The target was an HTH gntR-type domain-containing protein.

Target sequence: MKSNTSQQRPYQEVGAMIRDLIVQTPYRPGERLPPERELAERLNVTRTVVREALIMLEIKGLVEVRRGAGIYVLDSVGDDGIGEADVNHCNDAGPFELLQARQLLESNIAEFAALQATREDIIKMRQALQLEERELASSAPGGSENGDMQFHLAIAEATHNSMLVELFRQSWQWRENNPMWLQLHSHLGDTLYRKEWLVDHKQILAALIKKDARAAKLAMWQHLENVKQRLLEFSNVDDIYFDGYLFESWPLDNVDA

Starting binder sequence: GPRRLTDEEITERALDLIDAARDDRVEPVRDFFRAVLDLLREQLDSGDPDDPEDRADVESNIRFLRDLYADALADIRRRRRAS

A model of the two together, with the target as the first chain:
């Protein structure tokens, strides 16, 4: 009998800890949990892991995230067999864990693609950006992202290494089918952020056209950092008046080359 | 149409622009960009008004090359200050 409990993701462990905190304190339905920053400090984990744990708990109906007001306990926490096993049955990678993996993988893919890209590869990348522009111009907020996928795929293909392409495809499939990602992304109704991502993609393409491997790596790294920071900003459940951890991309713009 | 630049031709122009910028001379880059921009503007002006996707594609090509041109000039300026 093969057990499927051999790997526990960090957000699953933290989610169990938060649920235990709720029960043992106890918190009553409607009461506010400590801010994410405080939970991270208490649990000795990163804020992004706490954020993922809270997304999972929200999906399971244990808490409610009220932007700018905090995290509130729901009626279901104390009523049923909500146990460590229920929290652990979510096997999807957390969205910020996925972004971290993508940042490592895709920044190095872009670096290598700058060394390997052909003219045909550049054509595919540009066509993907045109598709992205058309999707942005024609869609309501939260519209199709086919151009985004095609752009990243074209870069992976420009490495001319089928293993790197397969690793990228797998990571994208995990993103597409991830309920936590879908939950988080469903709150991105604003096309302004997608315009910013298009600008990032243009900077990546410029580096690839110049065959500047270090610039390509950095541009891809920075793009995924911008995505991460925007999703953190949007998903921030702490008081908006005191959130000094929304980081600018300060170090990149201050580096004089 | 036979006047329209294909995706391959647009990509060739982009590569040529980057190659021209490698010599750190602004005038050849500017002259090259102006020549290509004039061709694309002519395509935009002579395009079928009933084909909004074709117009959008030409506008996208203009934006692509303009952004690349701006980036190339910034690189030249940065290299001149460093020397």
């Amino acid at each position: 009998m093969k057990s499927n409990t051999s790997q526990q993701r960090p957000y699953q462990e933290v989610g169990a800890m938060i649920r235990d905190l709720i029960v043992q304190t106890p918190y009553r339905p409607g009461e506010r949990l400590p801010p994410e920053r405080e939970l991270a400090e208490r649990l000795n984990v990163t804020r992004t892991v706490v954020r993922e744990a809270l997304i999972m708990l929200e999906i399971k109906g244990l808490v409610e995230v009220r932007r700018g007001a905090g995290i509130y306990v729901l009626d279901s926490v104390g009523d049923d067999g909500i146990g460590e096993a229920d929290v652990n049955h979510c096997n999807d990678a957390g969205p910020f864990e996925l972004l971290q993996a993508r940042q490592l993988l895709e920044s190095n893919i872009a670096e290598f693609a700058a060394l390997q890209a052909t003219r045909e590869d550049i054509i595919k990348m540009r066509q993907a950006l045109q598709l992205e522009e058309r999707e942005l111009a024609s869609s309501a907020p939260g519209g199709s992202e086919n151009g985004d996928m095609q752009f990243h795929l074209a870069i992976a293909e420009a490495t001319h290494n089928s293993m790197l392409v397969e690793l990228f495809r797998q990571s994208w499939q995990w993103r597409e089918n991830n309920p936590m990602w879908l939950q988080l992304h469903s709150h991105l109704g604003d096309t302004l952020y997608r315009k910013e991502w298009l600008v990032d993609h243009k900077q990546i393409l410029a580096a690839l056209i110049k065959k500047d491997a270090r610039a390509a790596k950095l541009a891809m790294w920075q793009h995924l950092e911008n995505v991460k920071q925007r999703l953190l900003e949007f998903s921030n459940v702490d008081d908006i008046y005191f959130d000094g951890y929304l980081f600018e991309s300060w170090p990149l713009d201050n580096v004089d080359a | 149409g036979p006047r329209r630049l294909t995706d391959e031709e647009i990509t060739e122009r982009a590569l040529d622009l980057i190659d021209a910028a490698r010599d750190d001379r602004v005038e050849p880059v500017r002259d090259f960009f102006r020549a290509v921009l004039d061709l694309l503007r002519e395509q935009l002006d002579s395009g079928d008004p009933d084909d909004p996707e074709d117009r959008a594609d030409v506008e996208s090509n203009i934006r692509f090359l303009r952004d690349l041109y701006a980036d190339a000039l910034a690189d030249i300026r940065r290299r001149r200050r460093a020397s």

All structures and binding effects here were computed, and experiments might show otherwise.

## Variant 1

The binder took T to Y at position 11 in helix 1, plus N to Q at 61 and F to K at 64 in helix 3. T11 had rested on target I122 and I123, N61 had hydrogen-bonded to R126 and Q130, and F64 had lain against R126, L205 and I209. Modelled with the target, this seemed a far weaker binder. No reliable pose emerged, perhaps because bulk and charge disturbed nonpolar contacts, and the starting design remained the parent sequence.

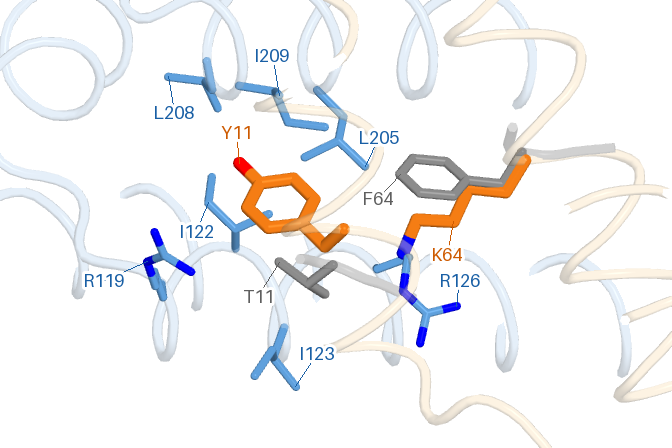
T to Y at 11 and F to K at 64 on the earlier pose, with old side chains gray, new ones orange, and target residues including I122, I123 and I209 blue. The close-ups each come from a single predicted structure, whose polar contacts are dashed; the text counts only contacts that most of the models share.

## Variant 2

L to R at position 15 replaced a helix 1 leucine that leaned on target R119. Predicted affinity went down. The binder docked differently, with R15 touching target V199, pairing with D200 and hydrogen-bonding to Q203. Repulsion from R119 may have disfavored the original arrangement.

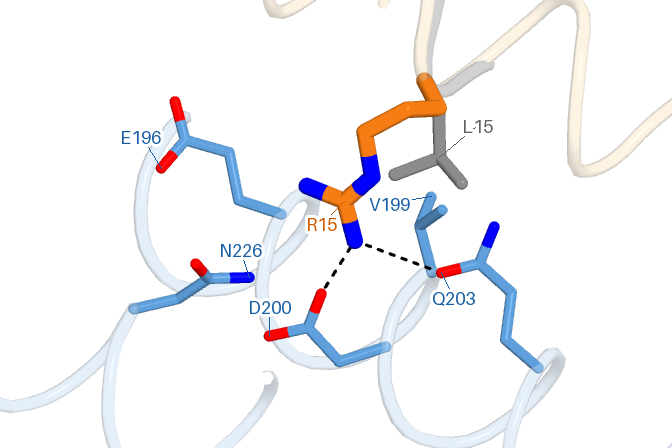
L to R at 15 near target V199, D200 and Q203, with the old binder overlaid on the new pose.

## Variant 3

This variant combined D to Y at position 7, T to Y at 11, N to L at 61 and R to K at 63. Binder D7 and R63 had formed salt bridges with target R126 and E133 respectively, alongside the T11 and N61 contacts. On this prediction, binding would be much weaker. The binder could not be placed reliably, and no single mutation could be blamed.

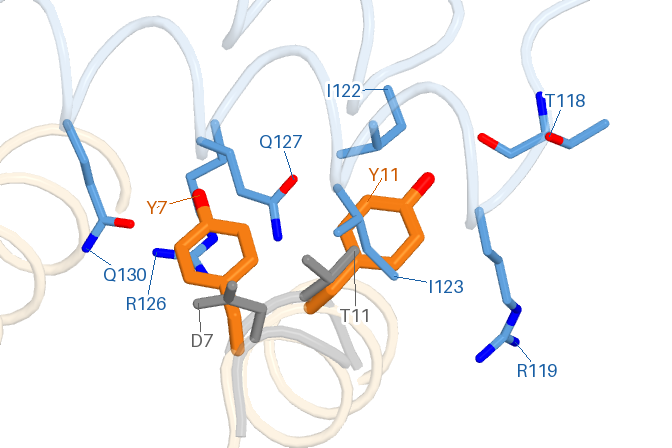
D to Y at 7 and T to Y at 11 on the earlier pose, near target I123, R126 and Q127.

## Variant 4

L to I at position 17 altered a helix 1 residue with no stable target contact. The model suggested enhanced recognition, and this became the parent sequence. I17 also stayed off the target, while binder R22 gained a hydrogen bond to the target K210 backbone and L68 left A206. These shifts did not clearly explain the gain.

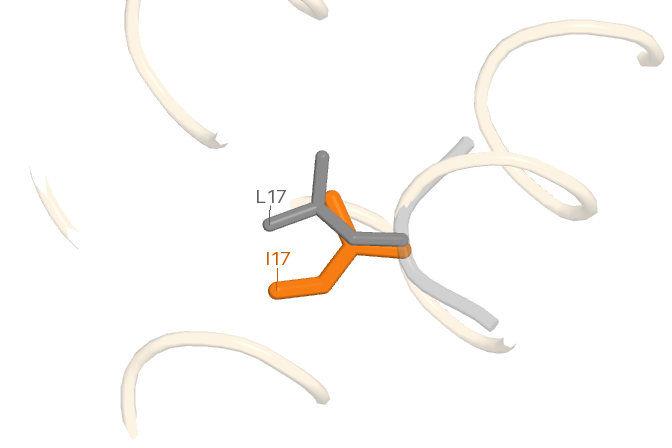
L to I at 17, with no target residue close enough to draw.

## Variant 5

F to M at position 64 removed the ring that had originally covered target R126, L205 and I209. The modelled binder appeared to hold far less tightly. It had no dependable pose, suggesting that a flexible hydrophobic chain could not replace the broad aromatic face.

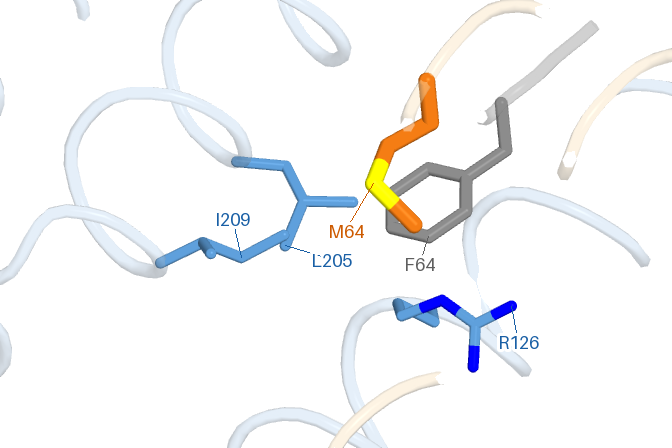
F to M at 64, beside target R126, L205 and I209.

## Variant 6

Helix 1 received E to D at position 8, L to I at 15 and I to A at 18. E8 had touched target I123, L15 had met R119, and I18 had reached I209 and K210. The predicted effect on binding was favorable, and all three entered the parent sequence. D8 kept I123 and added a hydrogen bond to Q127, I15 spanned R119 and I122, and A18 retained I209. The helix may have fitted more closely, though no mutation was isolated.

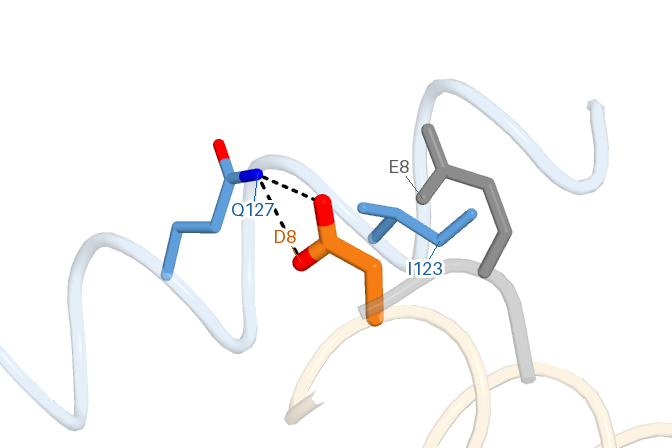
E to D at 8, beside target I123 and Q127.

## Variant 7

Next came D to S at position 7, E to L at 12 and D to V at 71. D7 had hydrogen-bonded to target R126 and Q130, E12 had contacted R119 and I123, and D71 had paired with K210. In the modelled complex, binding seemed about the same, so the parent sequence stood. S7 kept Q130, L12 lay against R119 and I123, and V71 touched K210. Nonpolar contact may have offset lost polar interactions.

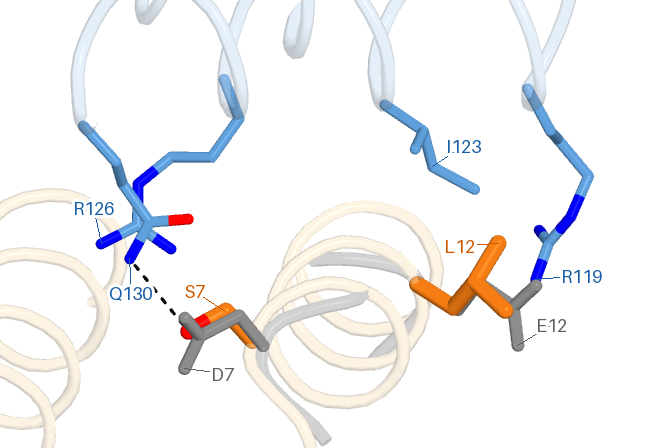
D to S at 7 and E to L at 12, near target R119, I123, R126 and Q130.

## Variant 8

L to I at position 68 reshaped a helix 3 contact with target I209. Predicted affinity stayed roughly level, and leucine was retained. I68 touched target A206 instead, apparently an even exchange.

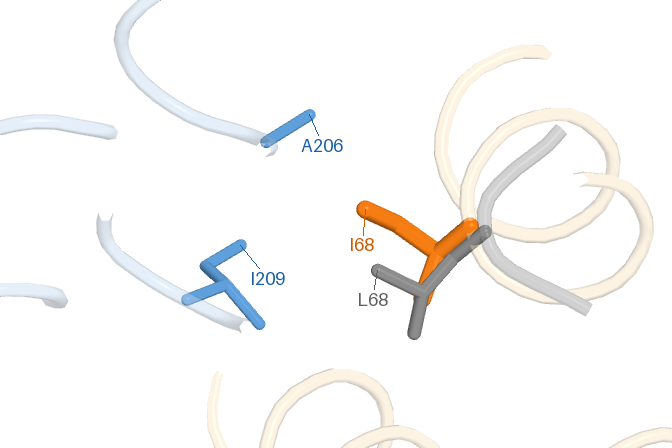
L to I at 68, beside target A206 and I209.

## Variant 9

D to S at position 7, now alone, replaced the aspartate contacting target R126 and Q130. By this prediction, binding would hardly differ, and the parent sequence was kept. S7 still hydrogen-bonded to Q130, suggesting that the charge was dispensable.

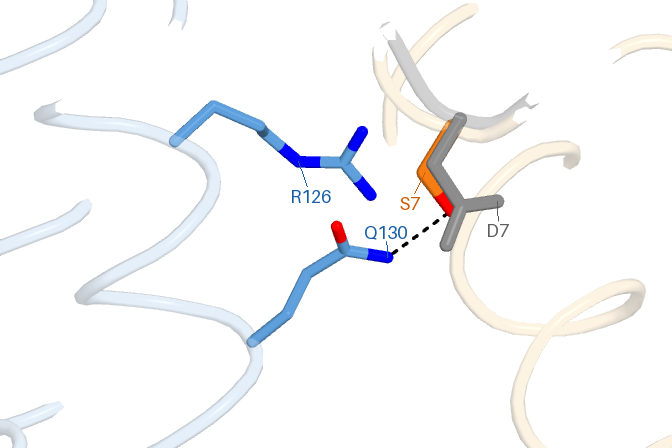
D to S at 7, beside target R126 and Q130.

## Variant 10

D to Y at position 8 replaced the residue that touched target I123 and hydrogen-bonded to Q127. The model suggested severely hindered recognition. Y8 lay against R119 and I123 without the Q127 bond, and binder T11 no longer rested on R126. The large ring probably disturbed the seating of helix 1.

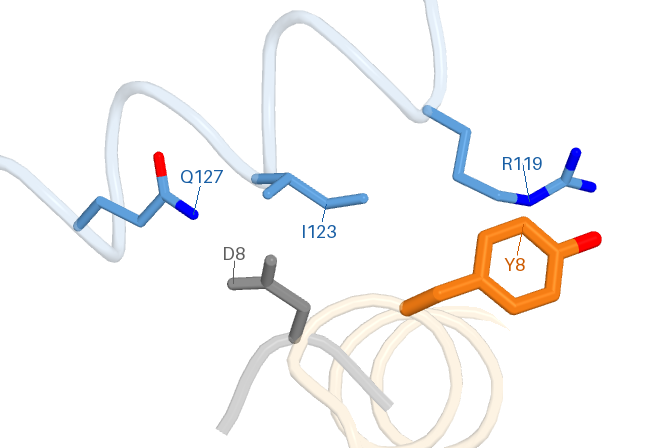
D to Y at 8, near target R119, I123 and Q127.

## Variant 11

The mutations were D to I at position 7, T to Q at 11, D to R at 16 and L to K at 68. D7 had contacted target R126 and Q130, T11 had nestled among I122, I123 and R126, D16 had paired with R119, and L68 had touched I209. The binder appeared to bind far less tightly in the model. No convincing pose remained; charge reversal beside R119 was one of several possible causes.

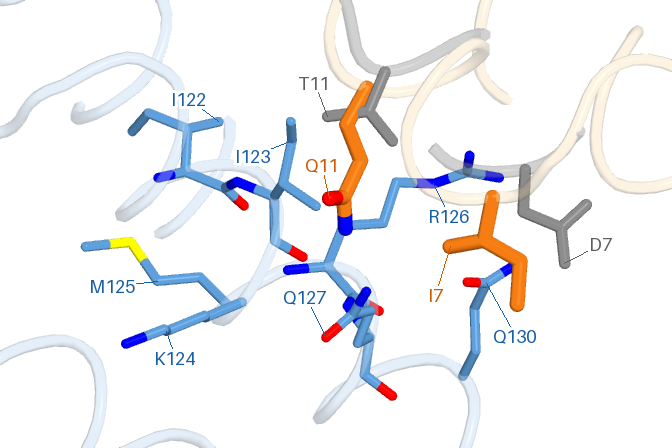
D to I at 7 and T to Q at 11 on the earlier pose, near target I122, I123, R126 and Q130.

## Variant 12

A to D at position 35 changed a helix 2 residue lacking any steady target contact. The computed effect was essentially neutral, and the mutation was not kept. D35 likewise made no lasting contact, which probably explained the tolerance.

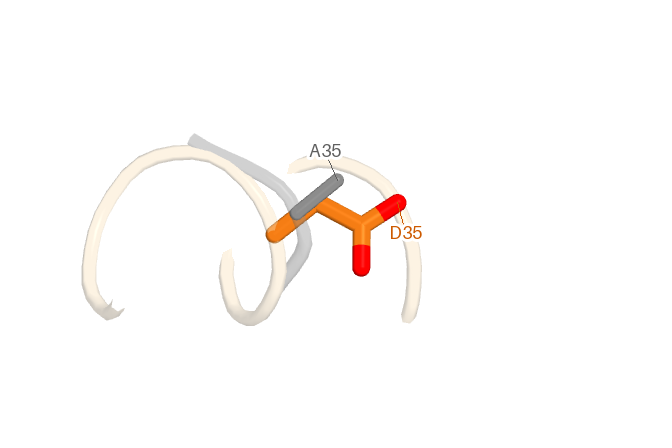
A to D at 35, with no target residue close enough to draw.

## Variant 13

This variant carried R to Y at position 22, F to D at 64 and D to I at 71. R22 had contacted target K211 and the K210 backbone, F64 had covered R126 and I209, and D71 had paired with K210. As modelled, it seemed a much weaker binder. Its placement was uncertain, consistent with losing the ring at 64, although the other mutations may have contributed.

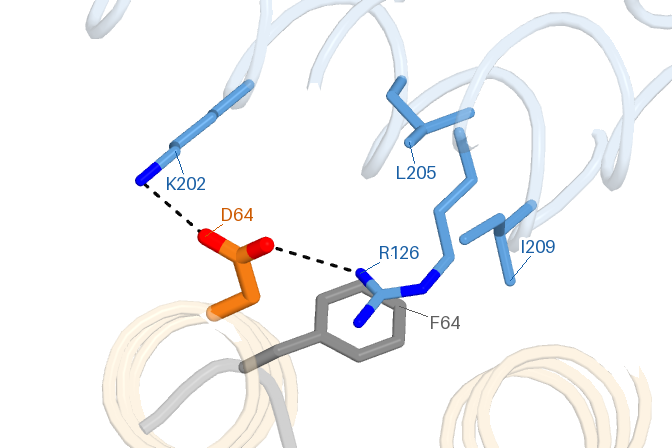
F to D at 64, near target R126, K202, L205 and I209.

## Variant 14

E to L at position 12 replaced a helix 1 residue that touched target I123 and made a backbone hydrogen bond with R119. Predicted affinity was little changed, and glutamate stayed. L12 rested on both residues, so the charge seemed unnecessary.

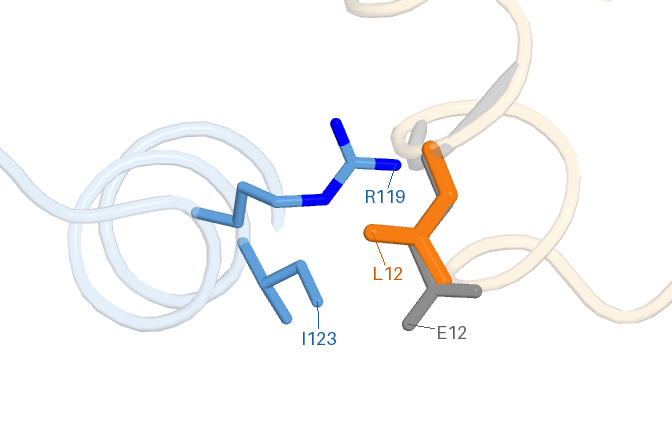
E to L at 12, beside target R119 and I123.

## Variant 15

Here A to G at position 14 joined D to G at 19, F to M at 64 and D to T at 71. A14 had grazed target I209, F64 had covered R126 and I209, and D19 and D71 had paired with R119 and K210 respectively. On this prediction, binding would be far weaker. No trustworthy pose emerged. Methionine at 64 might have sufficed, and the glycines may also have loosened helix 1.

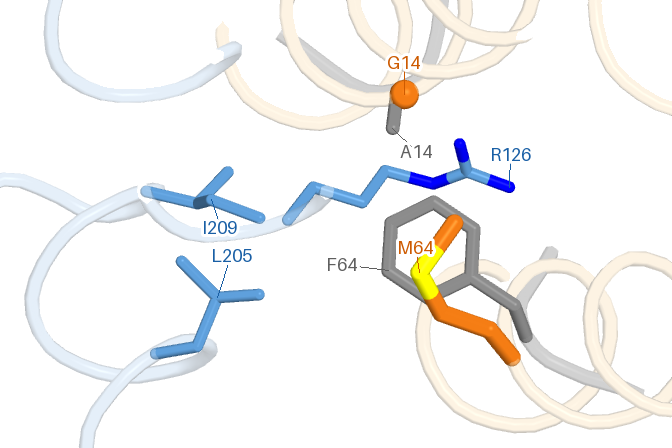
F to M at 64 and A to G at 14, near target R126, L205 and I209.

## Variant 16

The binder took E to Q at position 12, A to P at 14, R to Q at 22 and D to E at 75. E12 had contacted target R119 and I123, A14 had brushed I209, and R22 and D75 had engaged K210. The model suggested greatly hindered recognition. The complex was poorly defined; proline plausibly disrupted helix 1, but was not tested alone.

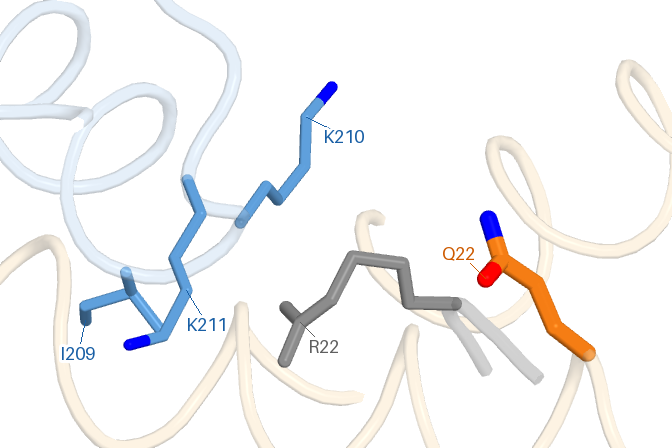
R to Q at 22 on the earlier pose, near target I209, K210 and K211.

## Variant 17

D to S at position 7 and I to V at 10 accompanied D to E at 54 and A to F at 56. D7 had contacted target R126 and Q130, I10 had skimmed R126, and neither helix 3 residue had steadily touched the target. The modelled binder appeared to bind more tightly, and all four mutations were kept. S7 held Q130, V10 and E54 made no stable contact, and F56 lay across target E133, R134 and A137. Binder D57 gained a salt bridge to R134, and S60 gained hydrogen bonds to R126 and Q130. The added aromatic surface was a plausible cause, though not isolated.

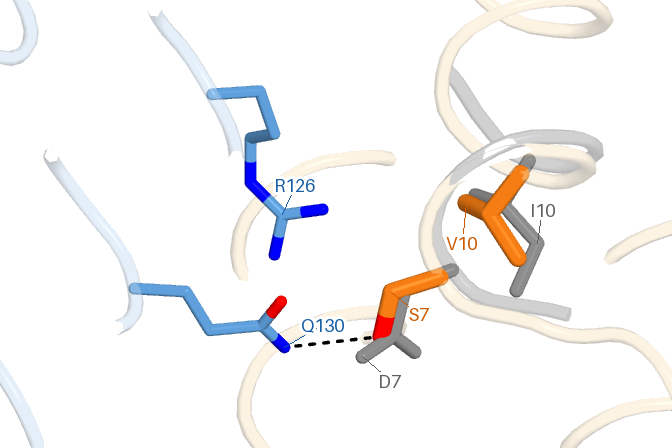
D to S at 7 and I to V at 10, beside target R126 and Q130.

## What the predictions favored

Variant 17, which also carried the mutations of variants 4 and 6, was the best design, predicted to bind far better than the start.

Final binder sequence: GPRRLTSDEVTERAIDIADAARDDRVEPVRDFFRAVLDLLREQLDSGDPDDPEERFDVESNIRFLRDLYADALADIRRRRRAS

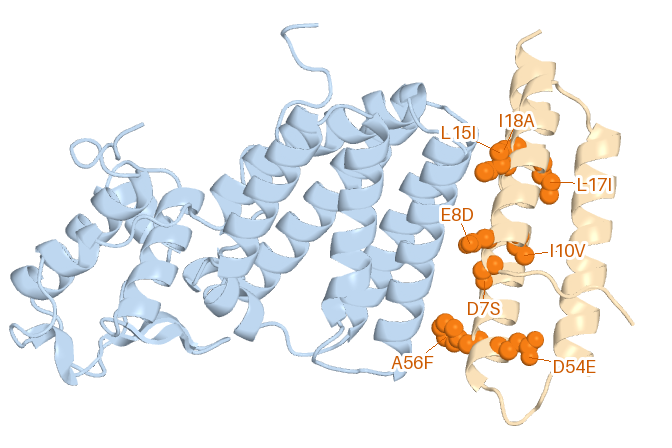
The final complex, with the target pale blue, the binder pale orange and side chains differing from the start as orange spheres.

The predictions favored a binder using helices 1 and 3 to cover the target's exposed isoleucines. The clearest requirement was F64, against target R126 and I209. Compact side chains suited helix 1: D8, T11 and I15 around target I122 and I123, and A18 on I209. F56 extended the interface to target A137.

Polar contacts surrounded this core. Binder S60 and N61 hydrogen-bonded to target R126 and Q130, and R22 to the backbone of I209 and K210. Binder acids met target bases: D16 and D19 at R119, D57 at R134, and D71 and D75 at K210.

Serine at binder position 7, leucine at 12 and isoleucine at 68 were tolerated. The predictions argued against losing the ring at 64, or placing tyrosine at 8 or arginine at 15. Larger residues at 11, and glycine or proline in helix 1, also looked risky, though they were tried only in combination.